Researcher: The target is a DUF1934 domain-containing protein from Ligilactobacillus.

Target sequence: MKEMCAERMIKVAELSNGIPVTIHVVTQNIQDNQVVDYDEVFEGQFFQMGASIYLRYQETAEQEALVTFKITANGEVQLTRKTDEMNLRLYFVAGKQVNAKYVTPYGVVPVTSRTSKLQAEVDDTLRGIIGQINIDYTLNSGQQLLGRYKIRLQFKG

Starting minibinder: MRKVKPMAIEVPASNLDEILALFVIEGRLYLPPVKPKDGSRKANAPIVENGKPVAVLEIDAETDEVVVKPPEEAPEDAKPVYPLRFF

Computed backbone of the complex, before any changes:
Amino acid sequence: MKEMCAERMIKVAELSNGIPVTIHVVTQNIQDNQVVDYDEVFEGQFFQMGASIYLRYQETAEQEALVTFKITANGEVQLTRKTDEMNLRLYFVAGKQVNAKYVTPYGVVPVTSRTSKLQAEVDDTLRGIIGQINIDYTLNSGQQLLGRYKIRLQFKG
Amino acid sequence: MRKVKPMAIEVPASNLDEILALFVIEGRLYLPPVKPKDGSRKANAPIVENGKPVAVLEIDAETDEVVVKPPEEAPEDAKPVYPLRFF
Repeated sequence: MKEMCAERMIKVAELSNGIPVTIHVVTQNIQDNQVVDYDEVFEGQFFQMGASIYLRYQETAEQEALVTFKITANGEVQLTRKTDEMNLRLYFVAGKQVNAKYVTPYGVVPVTSRTSKLQAEVDDTLRGIIGQINIDYTLNSGQQLLGRYKIRLQFKG
Repeated sequence: MRKVKPMAIEVPASNLDEILALFVIEGRLYLPPVKPKDGSRKANAPIVENGKPVAVLEIDAETDEVVVKPPEEAPEDAKPVYPLRFF
């Protein structure tokens, strides 16, 4: 009973720090016909700013990138993966091709996404925040296929 | 000794007018230099994963052919290359 009421917390303070959520991220990356899978769990933050929803978490190994998923009011998703030296921002729009750039310390790789599956659902209830982001997409640079990718993300606060 | 072909994308380095190319090795993308700055024919790019060297790419600047060498063959002054991760 008491635990359910705590989830209707102060909105102003949450904009700066967000609501704690557990984020389970499973990805499948197919590049040159070889599969690289990730299955990771992070403790992150859920933010709501205007009509947009943000999930943010810090990777804890290797490059330790700061990852942000933004879900717009139109149901489009933006993914930012950022380190001190690299910045990737991808845009996912169902059935659309969107240009983006992968900024590295050595140069900028132009990339184009094509999204074949895009589902983003968030339920903000008295019992907590739950949701999912499911994305199937390809990346090209010019005419060159870089790979095929699947993101399956669930979060719970 | 495994030969690897780069993807057809050369990326100019932002600070050094260096030419880079995208490589896929065991499902991971790398962006090593493909032309040595000192005018020698071959560039060497040590590949690092999980903080440890796993290979050296020897890249022929004239033919664009790449040979994968053991990590202990890395030149002392070669700058290591880390995988690009989209997500």

Modeller: All structures and outcomes here come from computation, not from experiment.

Researcher: What does the binder mutation Glu73→Pro do?

Modeller: Glu73 sits in a loop, with no steady target contact. The mutant ranks worse than the start and has no reliable docked position. Lost contacts cannot explain this, though proline may restrict the loop's backbone.

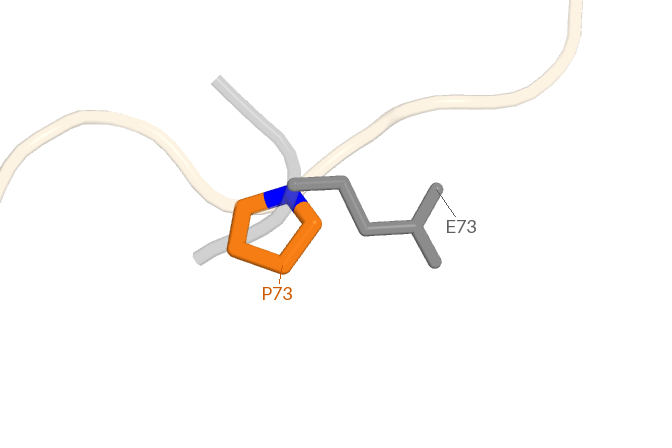
Binder Glu73→Pro, with the old side chain gray and the new orange; target residues, blue in close-ups, are too distant to appear. Throughout, dashed lines are the polar contacts of just the one model drawn; the text counts only contacts that most of the models share.

Researcher: And Phe86→Asp?

Modeller: This loop phenylalanine rests against target Leu88, Tyr102, Leu139, Leu146 and Tyr149. Predicted binding is reduced, and the binder's placement becomes uncertain. A small, charged side chain probably suits that hydrophobic patch poorly.

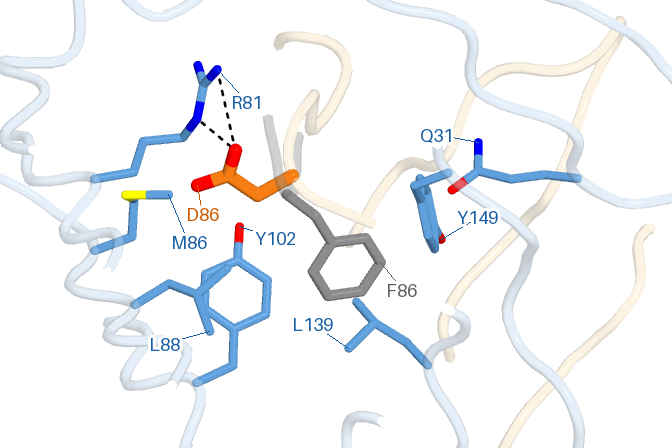
Phe86→Asp among target Leu88, Tyr102, Leu139 and Tyr149.

Researcher: What about Ser14→Lys?

Modeller: Ser14 is a loop residue without a consistent target partner. Predicted binding is essentially unchanged. Lysine finds no partner either, which may be why. The starting design remains the current lead.

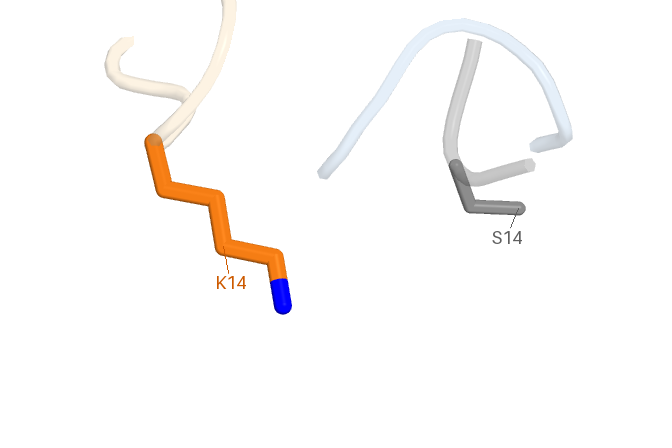
Ser14→Lys, with no target residue close enough to show.

Researcher: How does Pro83→Glu fare?

Modeller: Pro83, in a loop, makes a backbone hydrogen bond to target Gln63. The predicted gain is large, and this mutant becomes the current lead. Glu83 keeps that bond but lies near the like charge of target Glu62, so local contacts do not explain the gain. Removing proline may let the binder settle differently: its Pro12, Leu16 and Glu26 now reach target Pro110, Gly107 and Gln34, respectively, although some packing elsewhere is lost.

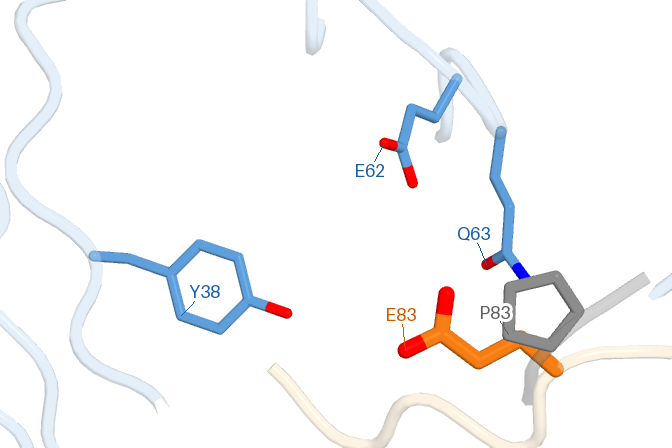
Pro83→Glu beside target Tyr38, Glu62 and Gln63.

Researcher: What happens with Met7→Arg and Glu26→Asp together?

Modeller: Both are in loops. Met7 touches target Gln144, and Glu26 has a backbone hydrogen bond to target Gln34. Predicted affinity increases, and both mutations join the current lead. Arg7 forms a salt bridge with target Asp32, while Asp26 only grazes target Gln34 and Val36. Binder Ile9 takes over the Gln144 contact, and binder Val11 meets target Val109 and Ser141. The charge pair plausibly helps, but neither mutation is tested alone.

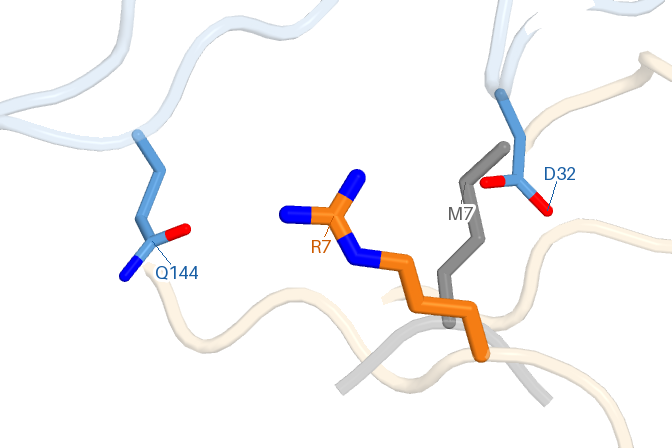
Met7→Arg with target Asp32 and Gln144.

Researcher: And Phe87→Thr, at the binder's C-terminus?

Modeller: Phe87 lies against target Thr27, Tyr38 and Ile151, with a backbone hydrogen bond to Arg81. The mutant ranks far worse than the current lead, with no dependable binding arrangement. In this sequence context, the ring may be needed to seat the tail.

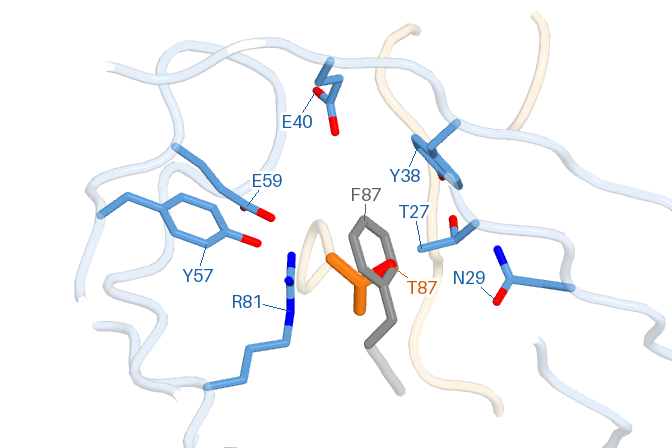
Phe87→Thr near target Thr27, Tyr38 and Arg81.

Researcher: What about Leu29→Thr with Arg85→Tyr?

Modeller: Leu29, on a strand, touches target Gln31 and Leu146. Arg85, in the tail, contacts target Tyr38, Arg81 and Tyr102 and forms salt bridges with Glu59 and Glu62. The pair brings a large predicted loss, and the docking is unresolved. Losing the positive charge, the leucine's packing or both could be responsible.

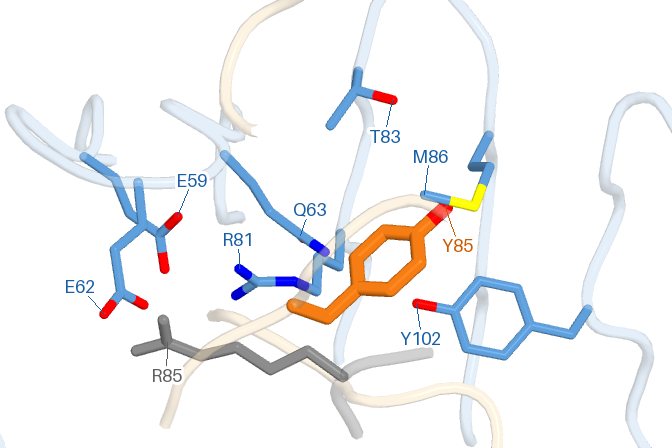
Arg85→Tyr near target Glu59, Glu62, Arg81 and Tyr102.

Researcher: What does Asp26→Tyr do?

Modeller: Asp26 only brushes target Gln34 and Val36. Predicted affinity decreases sharply, and no convincing complex emerges. Such light contacts do not explain it; perhaps the loop cannot accommodate a bulky ring.

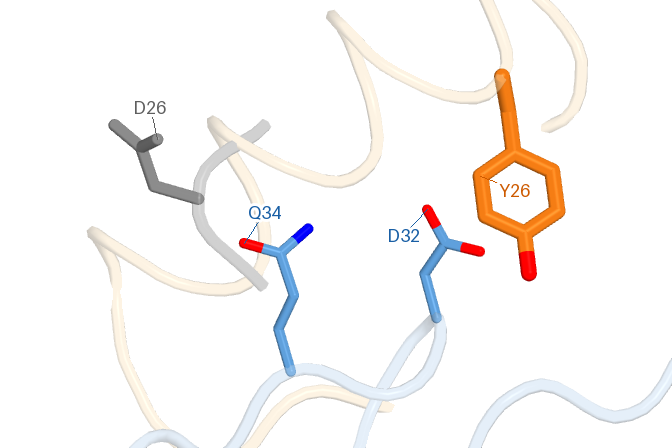
Asp26→Tyr beside target Asp32 and Gln34.

Researcher: And Pro33→Leu plus Leu84→Tyr?

Modeller: These loop residues lean on target Tyr106 and Tyr102, respectively. The combination is predicted to weaken binding greatly. Both contacts persist and Tyr84 adds target Met86, but binder Arg28 loses its salt bridge to target Glu62. The larger side chains may shift the interface, though their effects cannot be separated here.

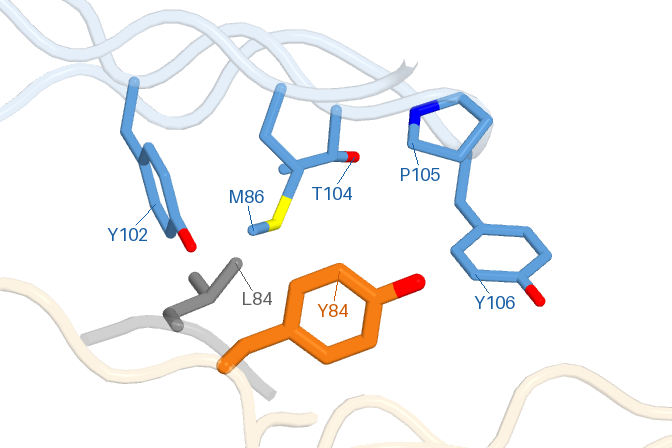
Leu84→Tyr with target Met86, Tyr102 and Tyr106.

Researcher: How about Leu29→His with Phe87→Thr?

Modeller: Leu29 meets target Gln31 and Leu146, and Phe87 meets target Thr27, Tyr38 and Ile151. This mutant ranks far worse and cannot be placed with confidence. Making both hydrophobic residues polar may remove too much packing.

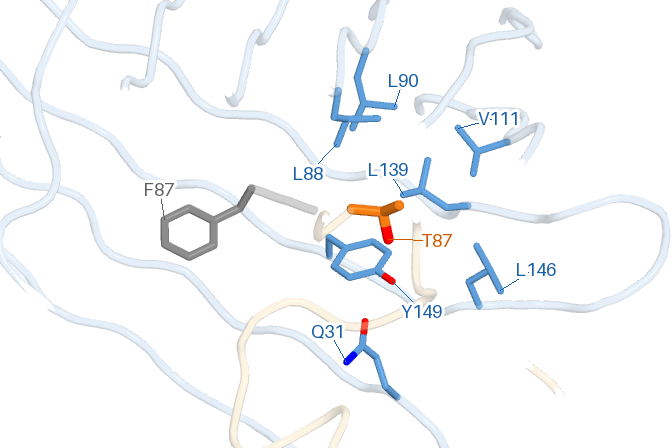
Phe87→Thr with target Leu88, Leu139, Leu146 and Tyr149.

Researcher: What comes of Val24→Arg?

Modeller: Val24 sits on a strand against target Asp32. Predicted binding is greatly reduced. Arg24 makes a salt bridge to Asp32, but binder Arg7 loses its packing there, and binder Arg28 loses a hydrogen bond to target Tyr38. Arg24 and Arg7 may be competing for one acidic partner.

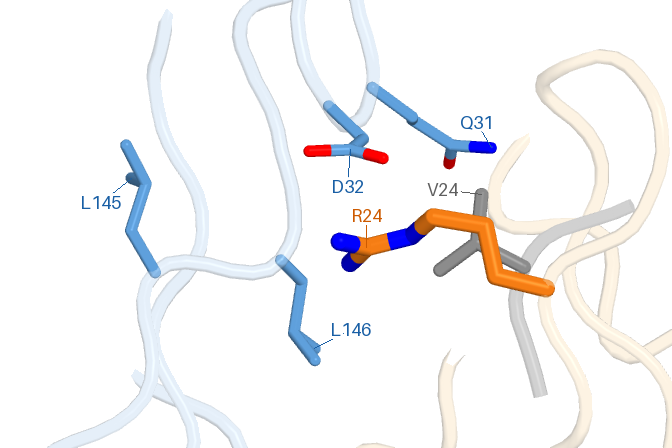
Val24→Arg near target Gln31, Asp32 and Leu146.

Researcher: And Leu84→His?

Modeller: Leu84 rests on target Tyr102. There is a large predicted loss. His84 touches target Met86 instead, and the salt bridge from binder Arg28 to target Glu62 disappears. Leucine probably fits against the aromatic ring better than polar histidine does.

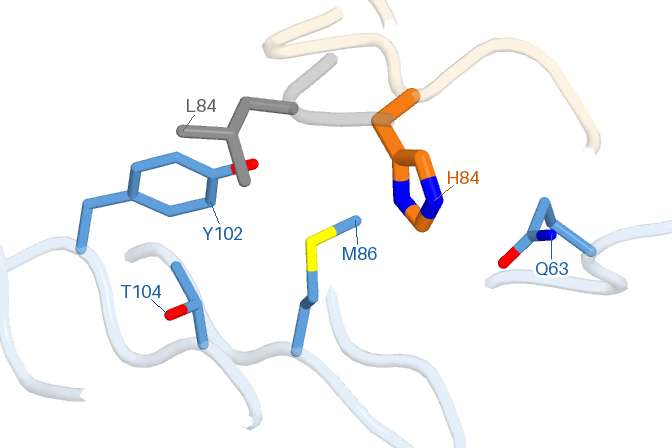
Leu84→His beside target Met86 and Tyr102.

Researcher: What about Asn50→Ala, Tyr82→Arg and Phe87→Thr together?

Modeller: All lie in loops. Asn50 hydrogen-bonds to target Glu64, and Tyr82 touches target Glu85, Met86, Pro105 and Tyr106. Phe87 still lies against target Thr27, Tyr38 and Ile151. Predicted binding is improved, so all three enter the current lead.

Ala50 hardly reaches target Glu62, while Arg82 forms a salt bridge with target Glu85. Thr87 hydrogen-bonds to target Asn29 and fits against Thr27, Tyr149 and Ile151. Since Phe87→Thr alone ranks far worse, its effect appears to depend on its companions. Arg82 may hold the tail where threonine can make that bond, but no single mutation can take the credit.

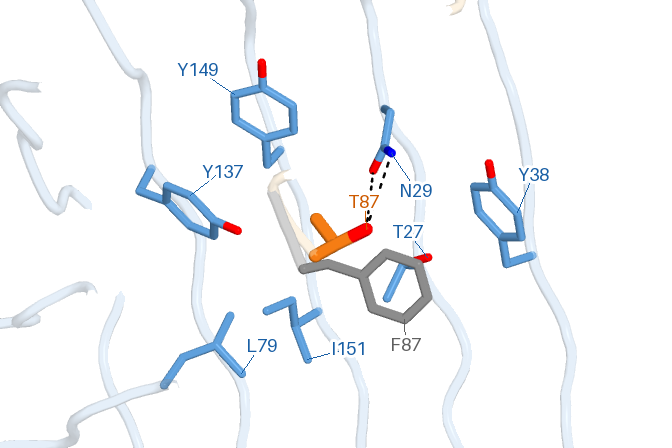
Phe87→Thr among target Thr27, Asn29, Tyr149 and Ile151.

Researcher: What does Leu29→His do by itself?

Modeller: In the current lead, Leu29 touches target Gln31. Predicted affinity decreases steeply, leaving no trustworthy bound arrangement. This suggests the strand needs leucine's shape or hydrophobicity, consistent with both earlier pairs that replace it.

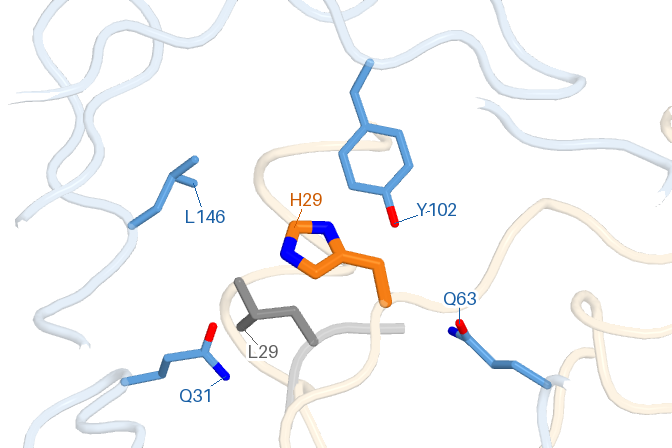
Leu29→His near target Gln31 and Leu146.

Researcher: And Leu84→Tyr alone?

Modeller: Leu84 still contacts target Tyr102. The mutant ranks far worse. Tyr84 keeps that contact and adds target Thr104, and new polar contacts form nearby. Yet binder Arg28 loses its salt bridge to target Glu62, as in every mutant at position 84. A ring here may push the interface out of alignment.

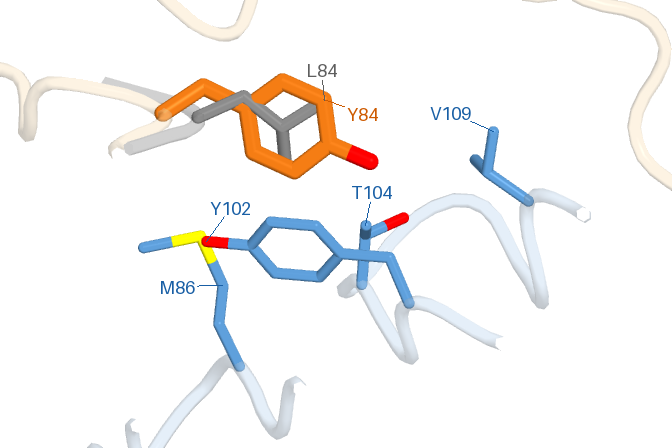
Leu84→Tyr with target Met86, Tyr102 and Thr104.

Researcher: How does Ala50→Asn with Pro53→Glu fare?

Modeller: Ala50 skims target Glu62, and Pro53, on a strand, has no lasting target contact. The predicted loss is large, with no well-defined docking. The contacts offer little explanation. Pro53 may support the binder's fold, but restoring Asn50 could also matter.

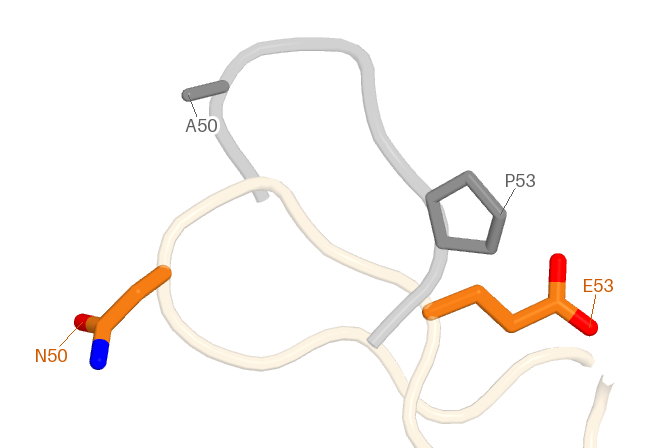
Ala50→Asn and Pro53→Glu, with no target residue near enough to draw.

Researcher: Which design is best overall?

Modeller: The one carrying Met7→Arg, Glu26→Asp, Asn50→Ala, Tyr82→Arg, Pro83→Glu and Phe87→Thr. It ranks far better than the start, with a confidently predicted interface.

Final sequence: MRKVKPRAIEVPASNLDEILALFVIDGRLYLPPVKPKDGSRKANAPIVEAGKPVAVLEIDAETDEVVVKPPEEAPEDAKPVRELRFT

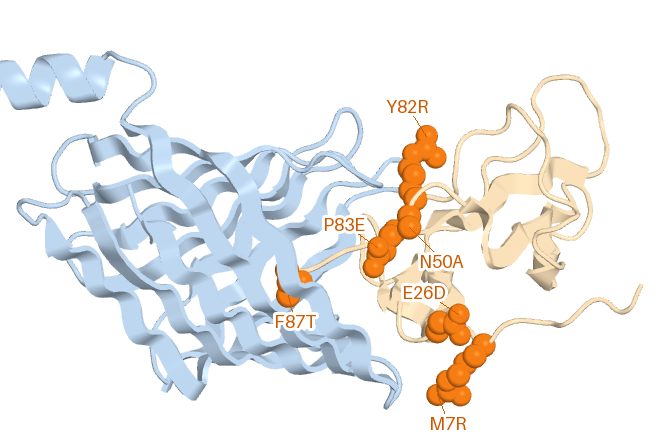
The final complex, with the target pale blue, the binder pale orange and side chains that differ from the start as orange spheres.

Researcher: What does this target want from a binder?

Modeller: The predictions favor a tail that combines hydrophobic packing with charge pairing. Binder Leu84 rests on target Tyr102, and binder Phe86 covers target Tyr102, Leu139, Leu146 and Tyr149. Binder Arg85 pairs with target Glu40 and Glu59, and binder Arg82 with target Glu85. Glutamate is preferred to proline at binder position 83, while Thr87 is favored only alongside Ala50 and Arg82.

Elsewhere, they favor binder Arg7 and compact Val24 at target Asp32, binder Leu29 against target Gln31, and binder Arg28 paired with target Glu62. They disfavor aspartate at binder position 86, tyrosine or histidine at 84, histidine at 29, tyrosine at 26, arginine at 24 and proline at 73. Added contacts need not raise predicted affinity when existing ones are lost along the way.